The starting design was a 122-residue nanobody directed at a SPOR domain-containing protein from the Parcubacteria group. All structures and binding outcomes described here were computed, and none were measured.

Target sequence: MKKTEEKRVWRLEGYDTFEGGHDAFYPIEGEYESESAAQTAARQRLKKLERSQPSSSSGGQSSTGIQDRVYIVRPNGEKYRFSG

Starting nanobody: QVQLVESGGGLVQPGGSLRLSCAASGFTFRILLMGWYRQAPGKQRELVARFFSNGRTDYADSVKGRFTISGDNAKNTVYLQMNSLKPEDTAVYYCNALEESELYGGRPDRYWGQGTQVTVSS

The predicted pose of the binder on its target:
Amino acid sequence: MKKTEEKRVWRLEGYDTFEGGHDAFYPIEGEYESESAAQTAARQRLKKLERSQPSSSSGGQSSTGIQDRVYIVRPNGEKYRFSG
Amino acid sequence: QVQLVESGGGLVQPGGSLRLSCAASGFTFRILLMGWYRQAPGKQRELVARFFSNGRTDYADSVKGRFTISGDNAKNTVYLQMNSLKPEDTAVYYCNALEESELYGGRPDRYWGQGTQVTVSS
């Protein structure tokens, strides 16, 4: 998988909570040189989602809400949900 | 600033009719589809009807024959004509839009309106 790429970068993915399922993850443009930079970008992404999918109508980032989620993807491919 | 503005909700007797409107504004990219979803207290949000940019429509089985979605692509507006309303149609109705991704082949961006209450009193 990674044999042709030596650069260590973080990336972001979204998850379409309303649709759900295995194919609900999608890429978000950008590569980052550190986890801190990725977290800053993820926070900005959450602000955009609050405008498009307001917490008042979507339930926001709560466990029962349907607002999209943001994940940080580590250089090794592991990902975790960013909660702000 | 991107907005979806719903209107037309209200209180109506069983058998009555309502017409919902949703106007989209502030989008940068093409809107691929607009639709109506509804959510009753304690239930999950469910599809009611969708209007695709190519003019295709689809409907939840529970509303076929009673509800009609139509749209004006030039105005980024969809309408939901609701006839033969039943108490089970009582819900908050949410406008939804999918905006084409800036990235080639990317997943469309999803938008939700604030909702409009429809109450069908028995």
């Amino acid at each position: 998988m990674k044999k042709t790429e030596e650069k260590r970068v973080w990336r972001l993915e979204g998850y379409d909570t309303f649709e759900g399922g295995h194919d609900a993850f999608y890429p978000i443009e950008g590569e980052y040189e550190s986890e801190s930079a990725a977290q800053t970008a993820a926070r900005q992404r959450l602000k955009k989602l609050e405008r498009s999918q307001p917490s008042s109508s979507s339930g926001g980032q709560s466990s029962t809400g349907i607002q999209d989620r943001v994940y940080i993807v580590r250089p090794n491919g592991e990902k975790y949900r960013f909660s702000g | 600033q991107v907005q979806l503005v719903e209107s037309g909700g209200g209180l109506v007797q069983p058998g009555g009719s309502l017409r919902l409107s949703c106007a989209a504004s502030g989008f940068t990219f093409r809107i691929l589809l607009m639709g109506w979803y509804r959510q009753a207290p304690g239930k999950q949000r469910e599809l009611v009807a969708r209007f695709f940019s190519n003019g295709r429509t689809d409907y939840a089985d529970s509303v076929k024959g009673r509800f009609t979605i139509s749209g004006d692509n030039a105005k980024n507006t969809v309408y939901l004509q609701m006839n033969s309303l039943k108490p089970e149609d009582t819900a908050v109705y949410y406008c939804n839009a999918l905006e084409e991704s800036e990235l080639y082949g990317g997943r469309p961006d999803r938008y939700w309106g604030q909702g409009t209450q429809v109450t069908v009193s028995s």

Residues are numbered sequentially along each chain, not by an antibody scheme. The binder sat on the target through its CDR3 loop and nearby framework. In CDR3, Arg107 and Arg110 reached acidic target residues, while Asp109 and Tyr111 met a target helix. Framework residues Tyr37, Arg45 and Trp112 gathered around the target's Phe18. Each round edited the binder's baseline, the best design up to that point.

## Round 1: position 107

Tyrosine was put in place of Arg107, which formed a salt bridge with the target's Asp16, hydrogen-bonded to its Asp23 backbone and lay against its Tyr26. The predicted verdict was greatly reduced binding. No reliable pose emerged, leaving the cause uncertain.

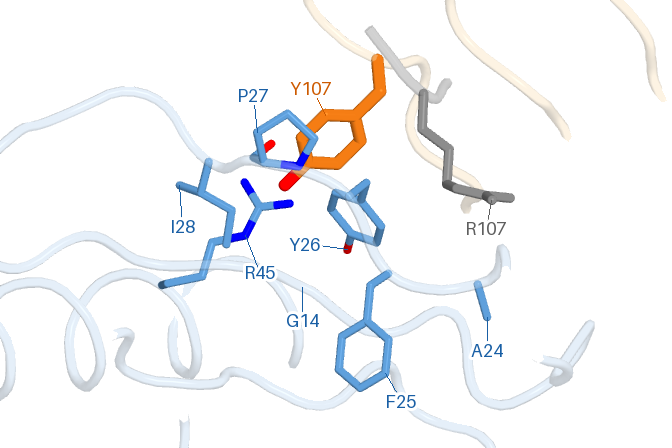
Tyrosine (orange) in place of Arg107 (gray), overlaid on the earlier pose, with target residues (blue) including Phe25, Tyr26 and Pro27. These views use one predicted model apiece and draw its polar contacts as dashes; the discussion ignores those that don't recur across predictions.

## Round 2: position 111

Tryptophan was tried in place of Tyr111, which touched Ser52 on the target helix. The modelled complex strengthened, and this design became the baseline. Trp111 kept that contact and added the target's Arg51, probably because its larger ring system covered more of the helix.

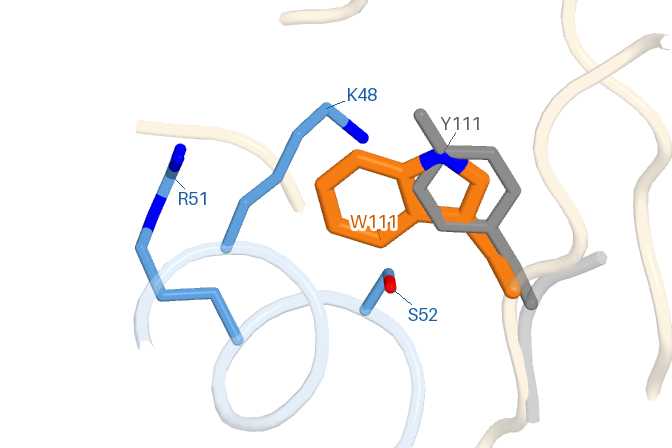
Tryptophan in place of Tyr111, with target Lys48, Arg51 and Ser52.

## Round 3: position 111

Threonine went in place of Trp111, which rested on the target's Arg51 and Ser52. The calculation suggested much poorer binding. No pose was trustworthy; a short, branched side chain presumably could not span the same surface.

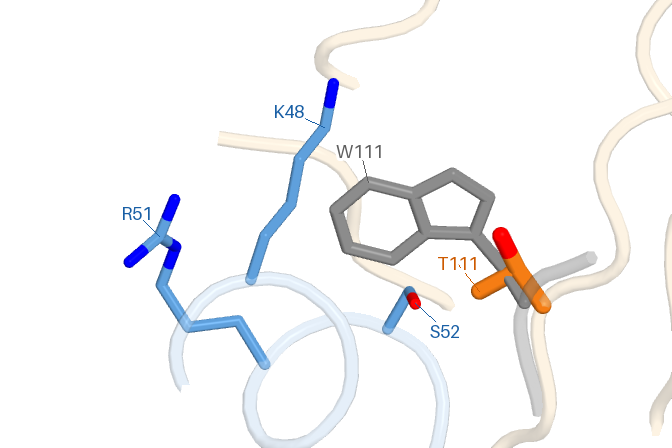
Threonine in place of Trp111, with target Lys48, Arg51 and Ser52.

## Round 4: position 107

Leucine was put in place of Arg107, which in this baseline contacted the target's Asp16 and Tyr26. The binder was predicted to bind far less readily. It lacked a dependable pose, and hydrophobicity alone appeared insufficient here.

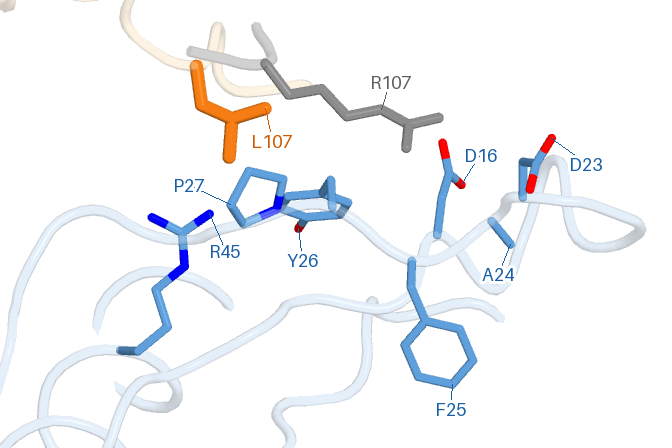
Leucine in place of Arg107, overlaid on the earlier pose, with target Asp16, Asp23 and Tyr26.

## Round 5: position 103

Histidine was tried in place of Leu103, a CDR3 residue lying against the target's Glu29. The variant performed about like the baseline in the prediction, so leucine stayed. His103 kept the contact and added a hydrogen bond to Glu29, which may have gained little over bonding to water.

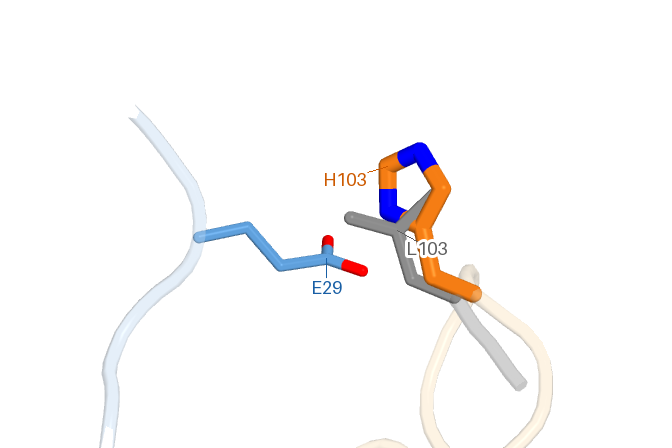
Histidine in place of Leu103, with target Glu29.

## Round 6: position 109

Lysine went in place of Asp109, which formed a salt bridge with the target's Lys48. The computed verdict was sharply reduced binding, with no credible pose. Reversing the charge likely turned attraction to this basic stretch of helix into repulsion.

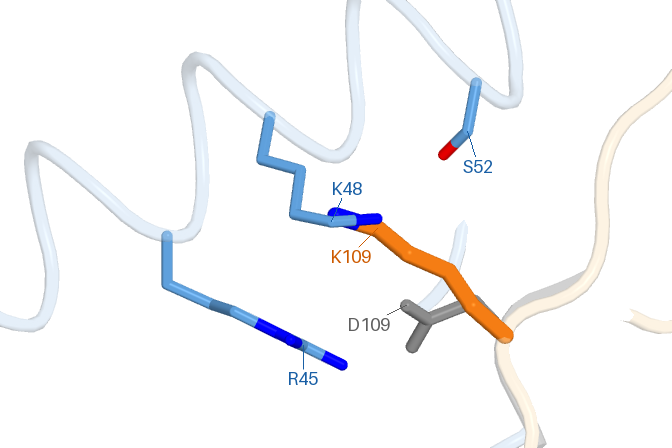
Lysine in place of Asp109, overlaid on the earlier pose, with target Arg45, Lys48 and Ser52.

## Round 7: position 110

Serine was put in place of Arg110, whose side chain formed salt bridges with the target's Asp16 and Glu19 and whose backbone hydrogen-bonded to its Gln53. The modelled complex weakened severely and could not be placed reliably. Serine probably lacked both the reach and the charge to engage the two carboxylates.

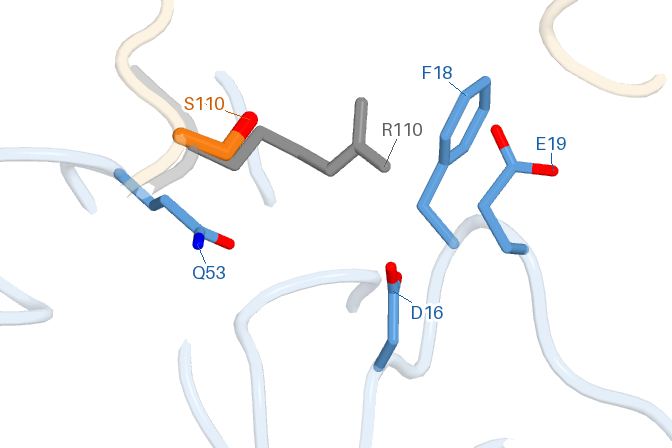
Serine in place of Arg110, overlaid on the earlier pose, with target Asp16, Phe18, Glu19 and Gln53.

## Round 8: position 103

Lysine was tried in place of Leu103, the neighbor of the target's Glu29. The calculation suggested poorer binding. Lys103 kept the contact and gained a salt bridge to Glu29, so the contacts did not explain the decline. The cost of desolvating and ordering a flexible, charged chain may have outweighed the pairing.

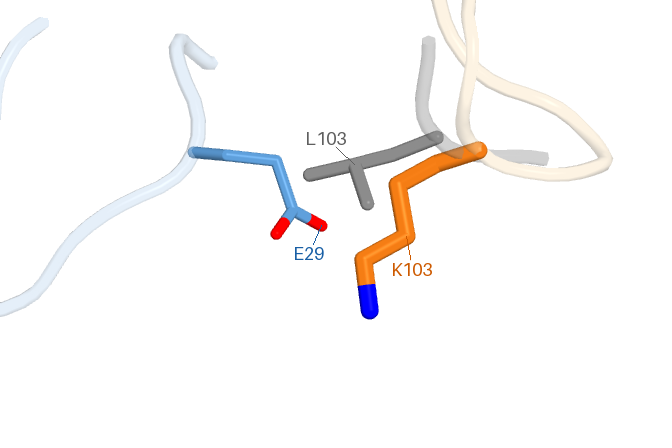
Lysine in place of Leu103, with target Glu29.

## Round 9: position 107

Phenylalanine went in place of Arg107, the partner of the target's Asp16 and Tyr26. The binder was expected to bind much less readily, and its pose was uncertain. As with tyrosine, an aromatic ring near the target's Tyr26 was apparently not enough.

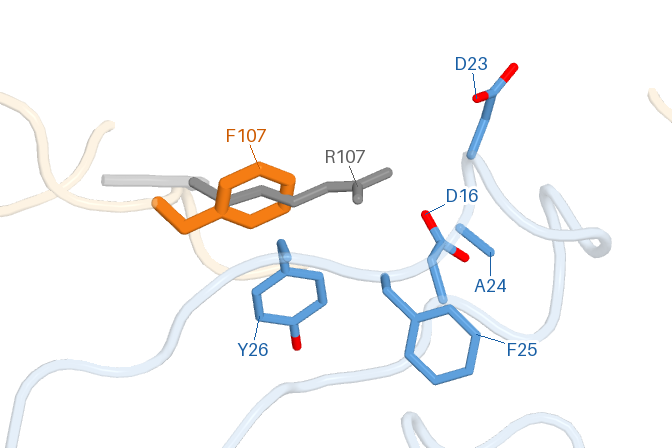
Phenylalanine in place of Arg107, with target Asp16, Asp23 and Tyr26.

## Round 10: position 109

Tyrosine was put in place of Asp109, which paired with the target's Lys48. The variant fell far below the baseline in the prediction and had no reliable pose. Since a neutral ring also fared badly, loss of the negative charge was a plausible common cause, though added bulk may have contributed.

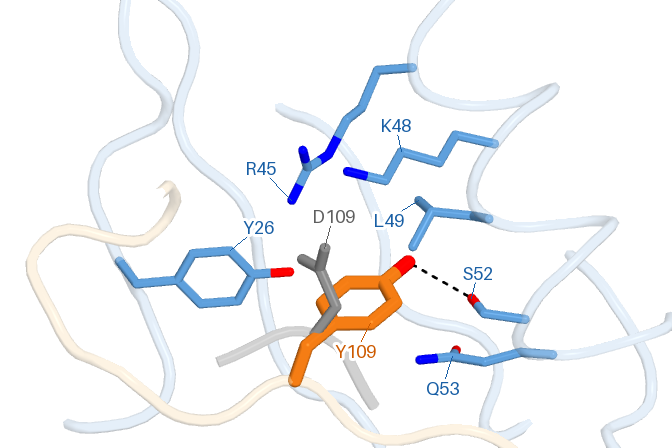
Tyrosine in place of Asp109, with target Arg45, Lys48, Leu49 and Ser52.

## Round 11: position 107

Valine was tried in place of Arg107, which reached the target's Asp16 and Tyr26. The predicted verdict was far weaker binding, without a convincing pose. Like leucine, valine offered no polar group to these partly polar surroundings, which may have mattered.

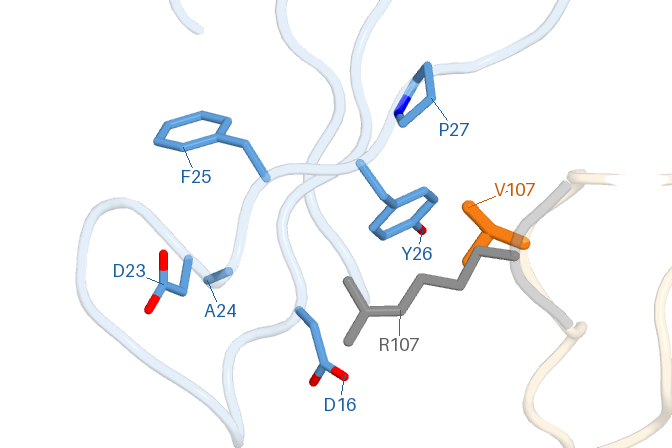
Valine in place of Arg107, with target Asp16, Asp23 and Tyr26.

## Round 12: position 107

Glycine went in place of Arg107, removing the side chain that met the target's Asp16 and Tyr26. The modelled complex weakened greatly and gave no dependable pose. Glycine left nothing to cover Tyr26 and may also have loosened the loop.

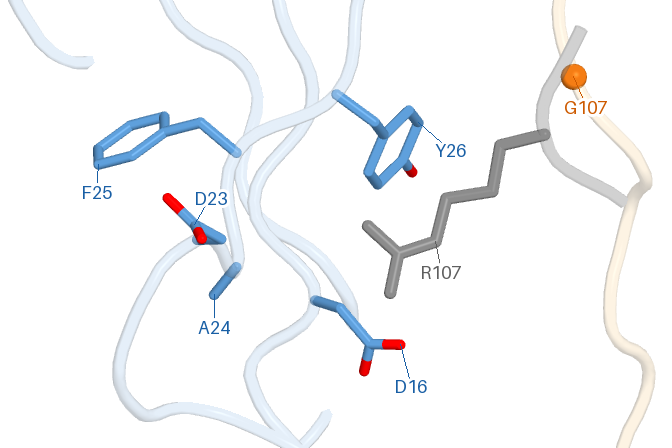
Glycine in place of Arg107, overlaid on the earlier pose, with target Asp16, Asp23 and Tyr26.

## Round 13: position 110

Aspartate was put in place of Arg110, which bridged the target's Asp16 and Glu19. The calculation suggested much poorer binding, and no pose was credible. The edit removed both ion pairs and likely set a negative charge against two others.

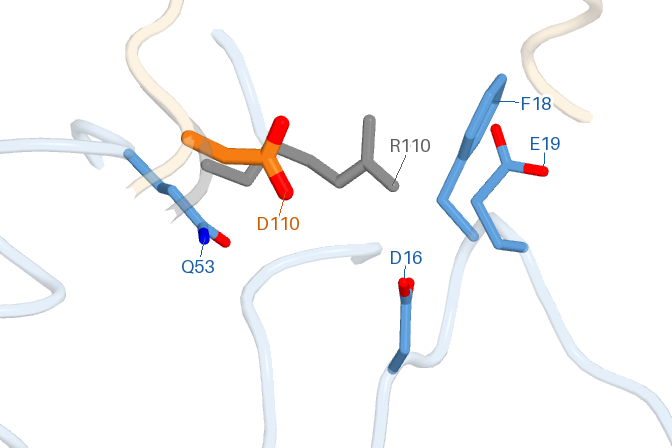
Aspartate in place of Arg110, with target Asp16, Phe18, Glu19 and Gln53.

## Round 14: position 107

Histidine was tried in place of Arg107, which paired with the target's Asp16 and leaned on its Tyr26. The binder was predicted to bind more readily and became the baseline, retaining Trp111. His107 kept the Tyr26 contact without the salt bridge, so that bridge was dispensable. A compact, polar ring may have suited the site, although the contacts did not explain its advantage.

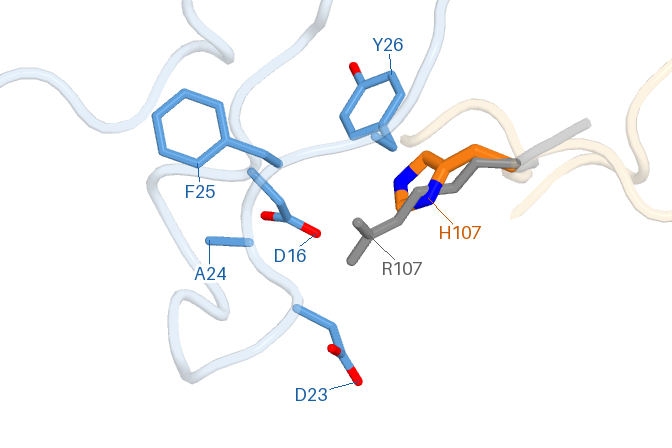
Histidine in place of Arg107, with target Asp16, Asp23 and Tyr26.

## Round 15: position 110

Asparagine went in place of Arg110, which now lay against the target's Glu19 and Gln53 while still bridging Asp16 and Glu19. In the prediction, the variant badly underperformed the baseline and lacked a reliable pose. A short, neutral amide probably could not replace a long, positive side chain.

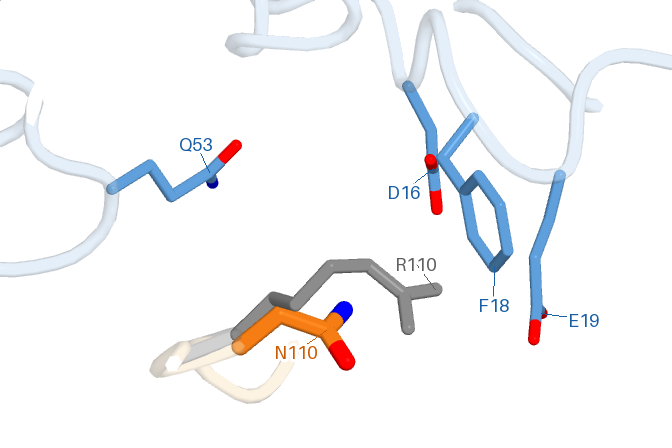
Asparagine in place of Arg110, overlaid on the earlier pose, with target Asp16, Phe18, Glu19 and Gln53.

## Round 16: position 107

Glutamine was put in place of His107, which rested on the target's Tyr26. The computed verdict was greatly reduced binding, with no trustworthy pose. Polarity alone thus seemed insufficient. Histidine and arginine share a flat, nitrogen-rich group able to carry positive charge, which may have suited Tyr26 and the nearby acids.

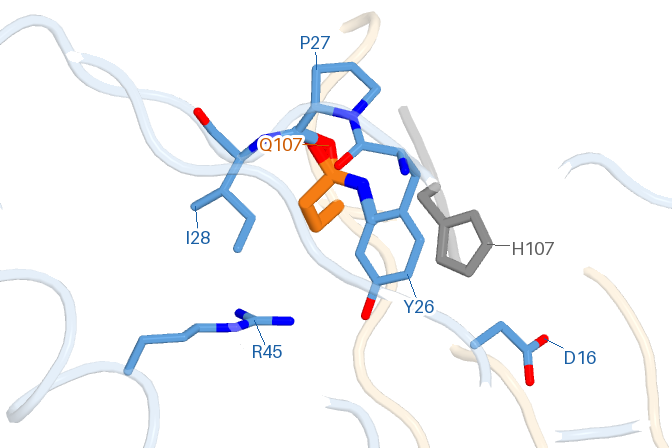
Glutamine in place of His107, with target Asp16, Tyr26 and Pro27.

## Round 17: position 111

Glutamine was tried in place of Trp111, which covered the target's Arg51 and Ser52. The modelled complex weakened sharply and its pose became uncertain. Together with the threonine result, this suggested that the helix favored a broad aromatic face.

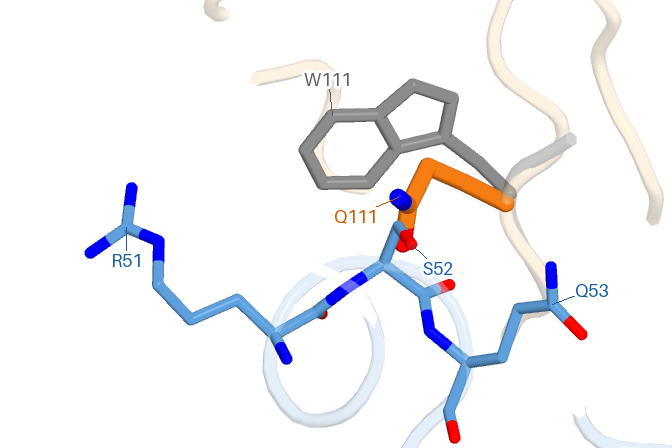
Glutamine in place of Trp111, overlaid on the earlier pose, with target Arg51, Ser52 and Gln53.

## The final design and the target's preferences

The best design, from round 14, carried tryptophan in place of Tyr111 and histidine in place of Arg107. It was predicted to bind far better than the starting design, although its interface was modelled with only moderate confidence.

Final nanobody: QVQLVESGGGLVQPGGSLRLSCAASGFTFRILLMGWYRQAPGKQRELVARFFSNGRTDYADSVKGRFTISGDNAKNTVYLQMNSLKPEDTAVYYCNALEESELYGGHPDRWWGQGTQVTVSS

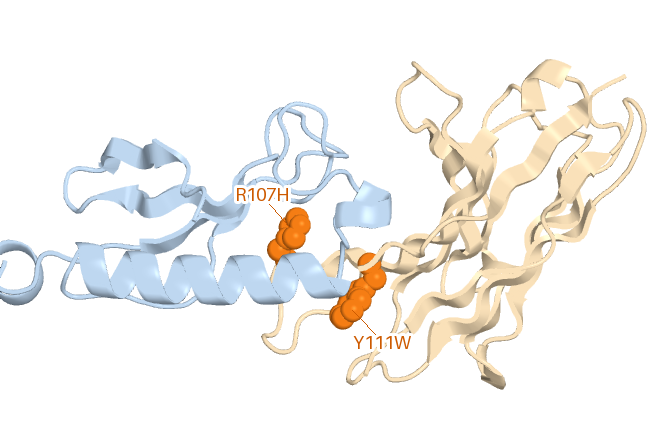
The final complex, with the target in pale blue, the binder in pale orange and the edited side chains as orange spheres.

The binder's framework supplied contacts that no round tested. Its Tyr37, Arg45 and Trp112 met the target's Phe18, and the latter two also met Ile66. Its Tyr94, Gly113 and Gln114 engaged the target's Ser56 or Ser57.

In CDR3, the predictions favored arginine at 110 for the target's Asp16 and Glu19, aspartate at 109 for its Lys48, and a large aromatic, preferably tryptophan, at 111 over its Arg51 and Ser52. At 107 they favored histidine against the target's Tyr26, with arginine second. Position 103 accepted leucine or histidine beside the target's Glu29.

They disfavored neutralizing or reversing the charges at 109 and 110, smaller non-aromatic residues at 111, and hydrophobic residues, tyrosine, glycine or glutamine at 107. Lysine at 103 was also disfavored, despite its added salt bridge.